# Nanobody replacements against a DUF5615 protein

The target was a DUF5615 domain-containing protein from the Terrabacteria group. Its site comprised a helical face, neighbouring strands and their flanking loops.

Target sequence: MRLLLDEHFSTAIAEQLRKRGHDVIAAAALAELRHRDDAEVLVWATAQRRVVVTEDAADYLVLHEQYLSRGLRHRGIVLTSARRFPRSRAGIGRLVRALDGLLKSRPADDSLVADVLWL

Starting nanobody (VHH): QVQLVESVGGLVQPGDSLRLSCAASGPTDRILLTAWFRQVPGKEREFVSHILLSGSPKYADSVEGRFTISRDSAKRTVYLQMNTLAPEDTAAYYCAAARSVRGIWYSEDRMDSWGQGTLVTVSS

Co-folded model of the target and the binder:
Amino acid sequence: MRLLLDEHFSTAIAEQLRKRGHDVIAAAALAELRHRDDAEVLVWATAQRRVVVTEDAADYLVLHEQYLSRGLRHRGIVLTSARRFPRSRAGIGRLVRALDGLLKSRPADDSLVADVLWL
Amino acid sequence: QVQLVESVGGLVQPGDSLRLSCAASGPTDRILLTAWFRQVPGKEREFVSHILLSGSPKYADSVEGRFTISRDSAKRTVYLQMNTLAPEDTAAYYCAAARSVRGIWYSEDRMDSWGQGTLVTVSS
Repeated sequence: MRLLLDEHFSTAIAEQLRKRGHDVIAAAALAELRHRDDAEVLVWATAQRRVVVTEDAADYLVLHEQYLSRGLRHRGIVLTSARRFPRSRAGIGRLVRALDGLLKSRPADDSLVADVLWL
Repeated sequence: QVQLVESVGGLVQPGDSLRLSCAASGPTDRILLTAWFRQVPGKEREFVSHILLSGSPKYADSVEGRFTISRDSAKRTVYLQMNTLAPEDTAAYYCAAARSVRGIWYSEDRMDSWGQGTLVTVSS
């Protein structure tokens, strides 16, 4: 399974997950996603066969509904919260471990197609 | 565990309105969808309406235009405003909630929590 962390996540999180052998990229590291809205990020991630990781549950639920109403299927949306994963050193470490666990438990690239779930 | 409690239903006349509430308690911050279903005795439970965390509503064809779903996040409560009630609306009404969605998001098999139900009777 391949991830795209949305623009609100540090590139360091993607780097730590790559060191663990995972295919993870951060939107913050990609010039083509700079200043893109959530809809454009989801379209790009879907074309790249990547699951989106985001804190923006409300916006991505709307996009999920829109995708399905058009007969389209995204590769998955994983929701996080700043309450569970604050931007402290400890919170970032917990986020990296939770994403590592998710990636290890779901090795198939299509494991989360058309799914929206909390990390 | 999320707990869901429906308001007391009632006996009403055709053409009347009634508002149901569904109060949520427990770990409610991860609810992505709250829904209403209804069941006439001896029949399968059927979808009535749902509301996403985003506020986006959906309705069954049989109630669209007459029923309105809404959410008060401060009170952790979802409402179903039922207008122009008819005898065909007589059923047990159930509130349900989901913490994940996949594909067809109004399917009852995706609900993680259910209320106990409340009876609405529209006299004939």

All structures were predicted, and every verdict on binding was computed from them rather than measured. Numbering was sequential along each chain, not by an antibody scheme.

In the starting model, the binder's CDR1 lay against target W118, CDR2 met the helical face around target L61 and E65, and CDR3 hydrogen-bonded to the backbone of target A114 and V116.

## CDR1 and the helical face

Trial 1 made the replacements R30→Y/S54→T/S56→T. Binder R30 had touched target R84 and W118 and hydrogen-bonded to the L119 backbone, while S54 rested on target A58 and S56 bonded to target E65. The variant was predicted to bind worse, so the start remained the working design. Y30 lost the L119 bond, T54 shifted to target L61, and T56 only grazed E65. The missing hydrogen bonds may have contributed.

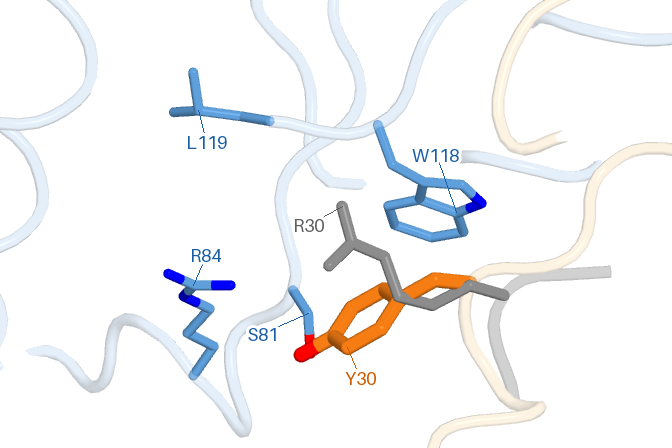
R30→Y, with the old side chain gray, the new one orange, and target S81, R84, W118 and L119 blue. Only one of the repeated predictions is pictured each time, with dashes for its possible hydrogen bonds; the description keeps to bonds found in a majority of the models.

Trial 2 tested R30→M/I104→L. Binder R30 had sat near the similarly charged target R84, and I104 had no stable contact. Predicted binding was better, and this became the working design. M30 kept the packing and backbone hydrogen bond with target W118, and L104 brushed target L68. Reduced repulsion or the new hydrophobic contact could have helped.

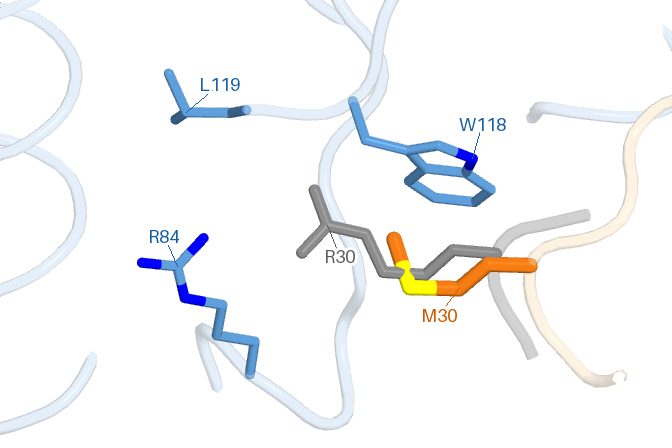
R30→M beside target R84, W118 and L119.

Trial 3 introduced L53→I/S54→N, where binder L53 had rested on target A57 and S54 had grazed target A58 and V62. The pair was predicted to bind worse and was dropped. Both new side chains settled on target L61, perhaps because a larger residue at 54 disturbed the fit of CDR2 against the helix.

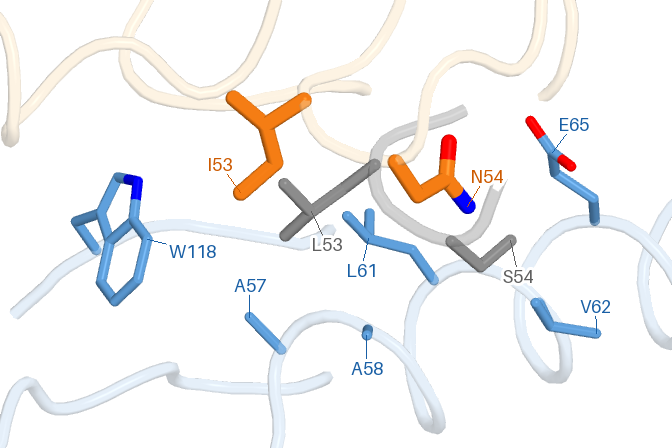
L53→I/S54→N near target A57, A58, L61 and V62.

Trial 4 combined L52→D/V101→T. Binder L52 had lain against target L61 and E65, and V101 had paired backbones with target V116. Predicted binding was far worse, and the working design stood. No reliable pose emerged. Plausibly, aspartate was ill suited beside a leucine and a glutamate, though the polar threonine could also have hurt.

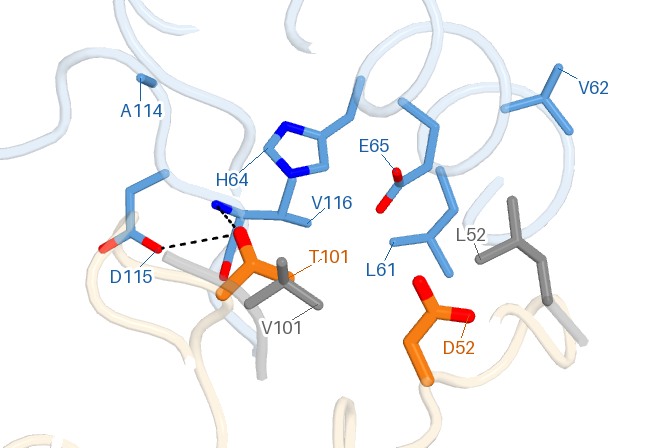
L52→D/V101→T with target L61, H64, E65 and V116.

Trial 5 made M30→S/W105→R. Binder M30 had packed against target W118, and W105 had lightly touched target E65. The variant was predicted to bind worse and was set aside. S30 kept the backbone bond to W118 but lost the packing, and R105 found no lasting partner. Less nonpolar contact was a likely cost.

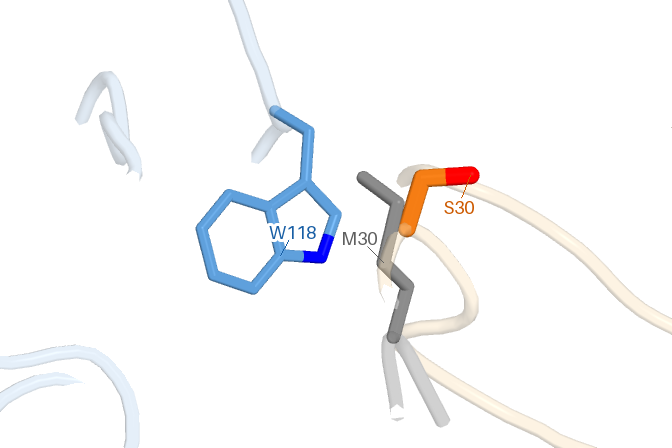
M30→S beside target W118.

## The hydrophobic patch and the strand edge

Trial 6 tested L32→F/G103→E. Binder L32 had nestled among target L61, L79 and W118, and G103 had bonded to the backbone of target A114. The pair was predicted to bind far worse and was discarded. The complex could not be modelled confidently. Phenylalanine may have crowded the patch, or the loop may have needed glycine's small size and backbone freedom.

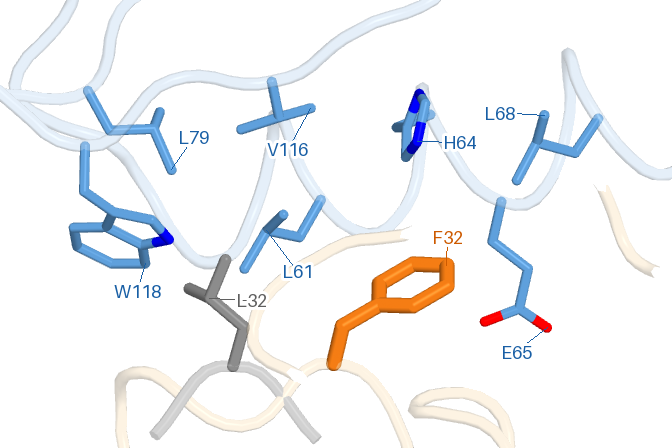
L32→F among target L61, L79, V116 and W118.

Trial 7 brought S54→L/R102→N/G103→S. Binder S54 had grazed target A58 and V62, R102 had formed a salt bridge with target D115, and G103 had bonded to target A114. Predicted binding was far worse, and nothing was kept. With no dependable pose, the explanation was tentative: asparagine lacked the charge for the bridge, and two small residues had gained bulk.

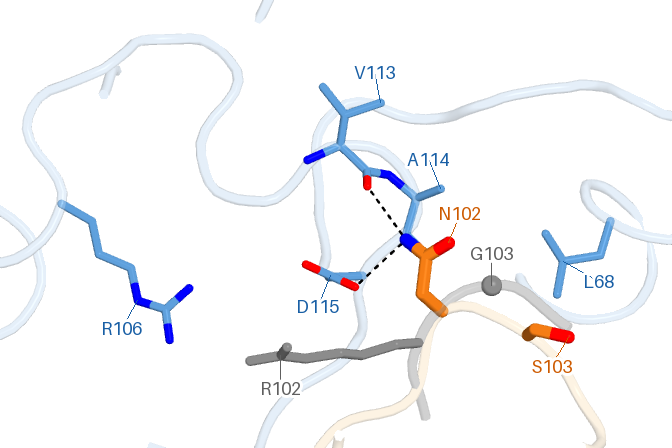
R102→N/G103→S near target R106, A114 and D115.

Trial 8 introduced L53→Y/L104→F, at binder leucines that had touched target A57 and, faintly, L68. The variant was predicted to bind worse, so both leucines stayed. Y53 reached target A57, L61 and W118, and F104 pressed against L68. These broader contacts did not explain the result.

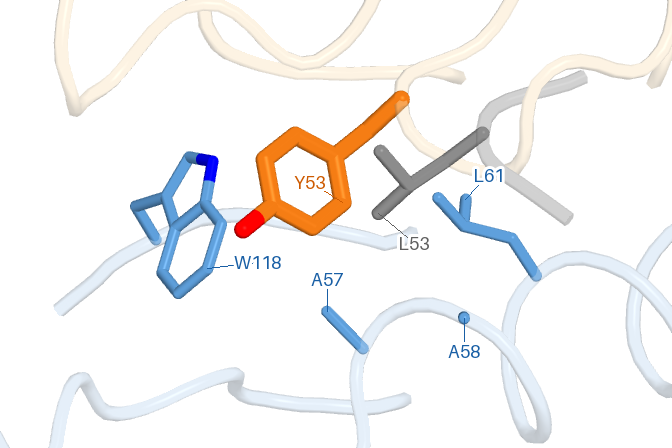
L53→Y with target A57, A58, L61 and W118.

## Charged residues around the site

Trial 9 combined M30→R/S56→L/M111→I. Binder M30 had rested on target W118, S56 had skimmed target E65, and M111 had no stable contact. Predicted binding was worse, leaving the working design unchanged. R30 regained its bond to target L119 and its closeness to target R84, L56 lay against E65, and I111 remained unengaged. Binder R110 gained a salt bridge to target D115, while binder D29 lost one to target R83. That loss, or covering a carboxylate with leucine, may have outweighed the gains.

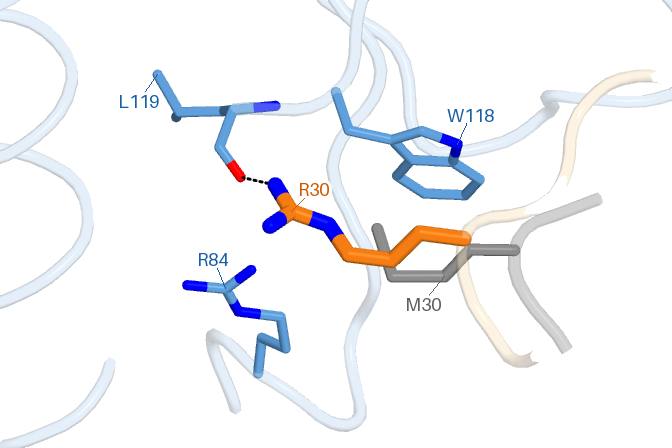
M30→R near target R84, W118 and L119.

Trial 10 combined M30→R/H50→Y/S100→R. Binder M30 had rested on target W118, H50 had hydrogen-bonded to target E65, and S100 had brushed target V116. This variant was predicted to bind better and became the working design. R30 made the same contacts as in trial 9, and Y50 preserved the E65 bond. R100 packed along target D115 and L117 and formed a salt bridge with D115, despite the nearby positive target R106. That bridge was a plausible benefit, although no variant isolated it.

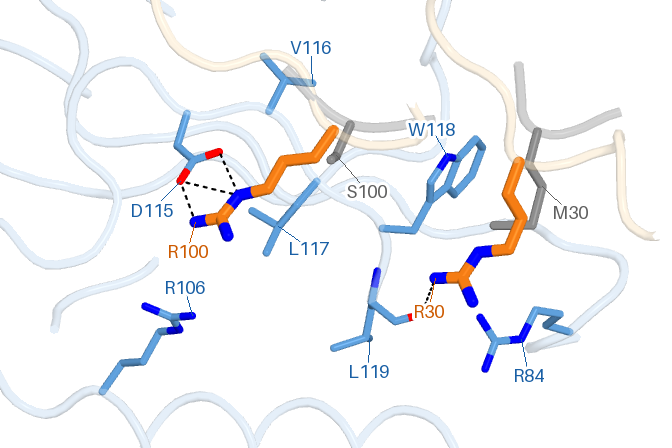
M30→R/S100→R with target R84, R106, D115, L117 and W118.

Trial 11 made Y50→H/S54→T, where binder Y50 had bonded to target E65 and S54 had rested on target A58. Predicted binding was far worse, and neither replacement was retained. H50 held no stable contact, and T54 moved onto target L61. Binder R30, L52 and G103 lost contacts with target L119, L61 and H64, respectively. Because histidine had reached E65 earlier, the branched threonine may have shifted the binder.

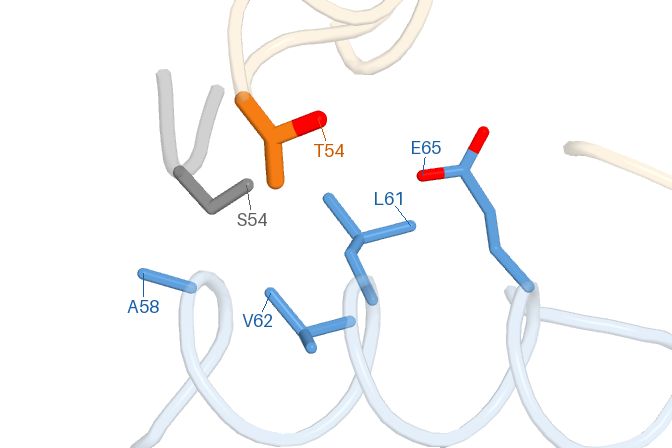
S54→T beside target A58, L61, V62 and E65.

Trial 12 tested Y50→R/R99→N. Binder Y50 had bonded to target E65, and R99 had just reached target W118. The pair was predicted to bind better and was carried into the working design. R50 formed a salt bridge with E65, N99 grazed target L117 and W118, and binder L52 came away from target L61. Charge pairing probably helped, though removing a positive charge at 99 might also have mattered.

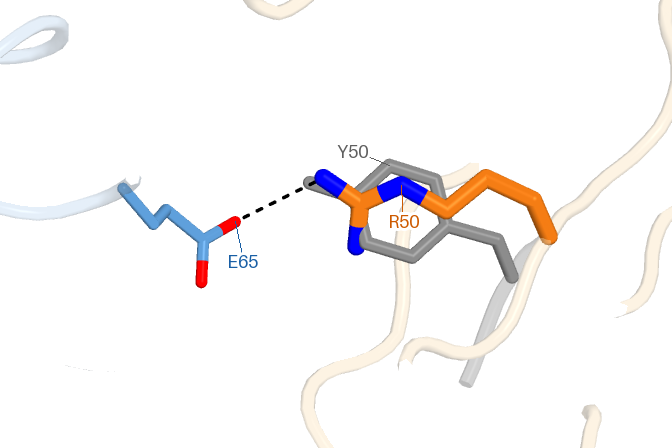
Y50→R beside target E65.

## Packing along the helix and strand

Trial 13 introduced V101→H/G103→H. Binder V101 had packed against target L61 and H64 and paired backbones with V116, while the G103 backbone had bonded to target H64 and A114. The variant was predicted to bind far worse and was dropped. Its placement was uncertain, but the rings may have been too bulky for such a close backbone approach.

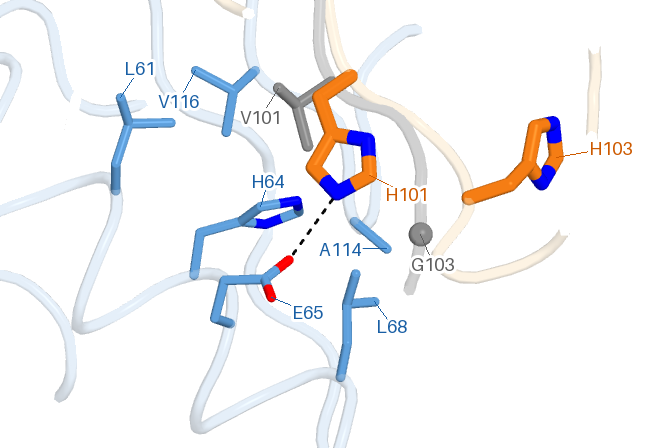
V101→H/G103→H among target L61, H64, A114 and V116.

Trial 14 made L32→V/V101→L. Binder L32 had spanned target L61, L79, V116 and W118, and V101 had touched target L61, H64 and V116. Predicted binding was far worse, so the working design stood. V32 reached only L61, while L101 lost L61 but kept its other contacts. Binder I31 replaced R30 in bonding to target W118. Both positions had stayed hydrophobic, suggesting that shape mattered as well.

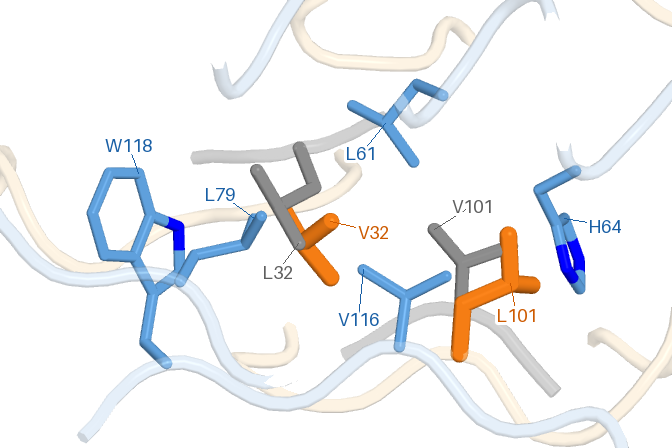
L32→V/V101→L with target L61, H64, L79, V116 and W118.

Trial 15 tested R50→K/S54→L. Binder R50 had formed a salt bridge with target E65, and S54 had sat against target A58. The pair was predicted to bind far worse and was not kept. No trustworthy pose resulted. Lysine preserved the charge, so bulk at 54 seemed the likelier cause, though lysine's shorter reach could have contributed.

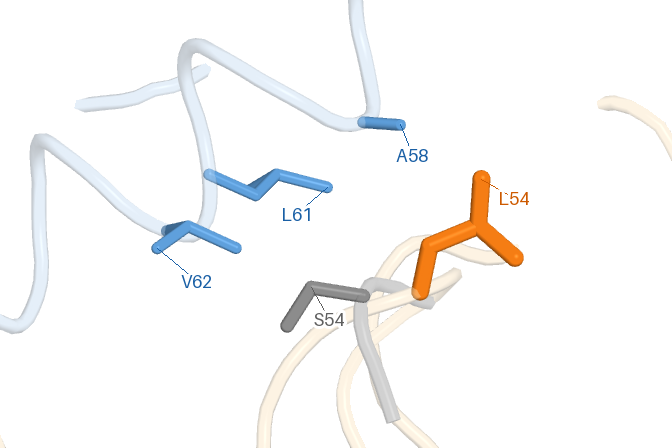
S54→L near target A58, L61 and V62.

## The whole interface

The best design came from trial 12 and was predicted to bind far better than the start, with a confidently modelled interface. It carried H50→R/R99→N/S100→R/I104→L, with position 30 back at arginine.

Final nanobody: QVQLVESVGGLVQPGDSLRLSCAASGPTDRILLTAWFRQVPGKEREFVSRILLSGSPKYADSVEGRFTISRDSAKRTVYLQMNTLAPEDTAAYYCAAANRVRGLWYSEDRMDSWGQGTLVTVSS

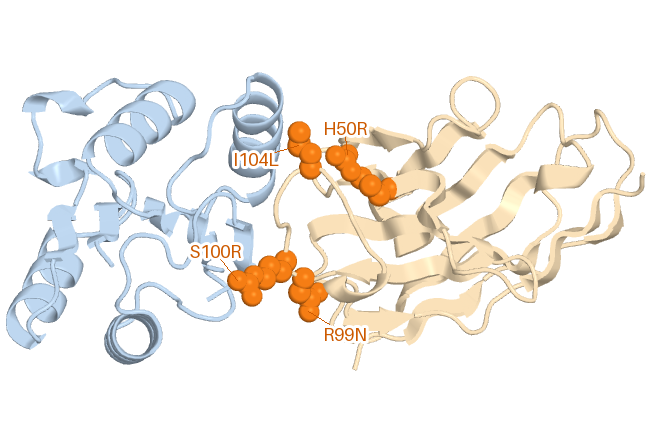
The final complex, with the target pale blue, the binder pale orange and side chains that differ from the start as orange spheres.

The predictions favored a closely fitted hydrophobic centre, with binder L32 in the patch of target L61, L79, V116 and W118, V101 beside it, and leucines at 53 and 104 against the helical face. Backbone hydrogen bonds from binder residues 30, 101 and 103 ran along target W118, V116 and A114, and position 30 accommodated a long arginine or methionine against W118.

Around that centre, they favored complementary charges: binder R50 at target E65, R100 and R102 near target D115, and D29 at target R83. Small serines at binder 54 and 56 suited the helical face.

Designs were predicted to bind worse when they enlarged binder S54 or G103, altered L32 or V101, placed an acid at 52, or put aromatics at 53 and 104. Because every trial combined replacements, each single-position preference remained an inference.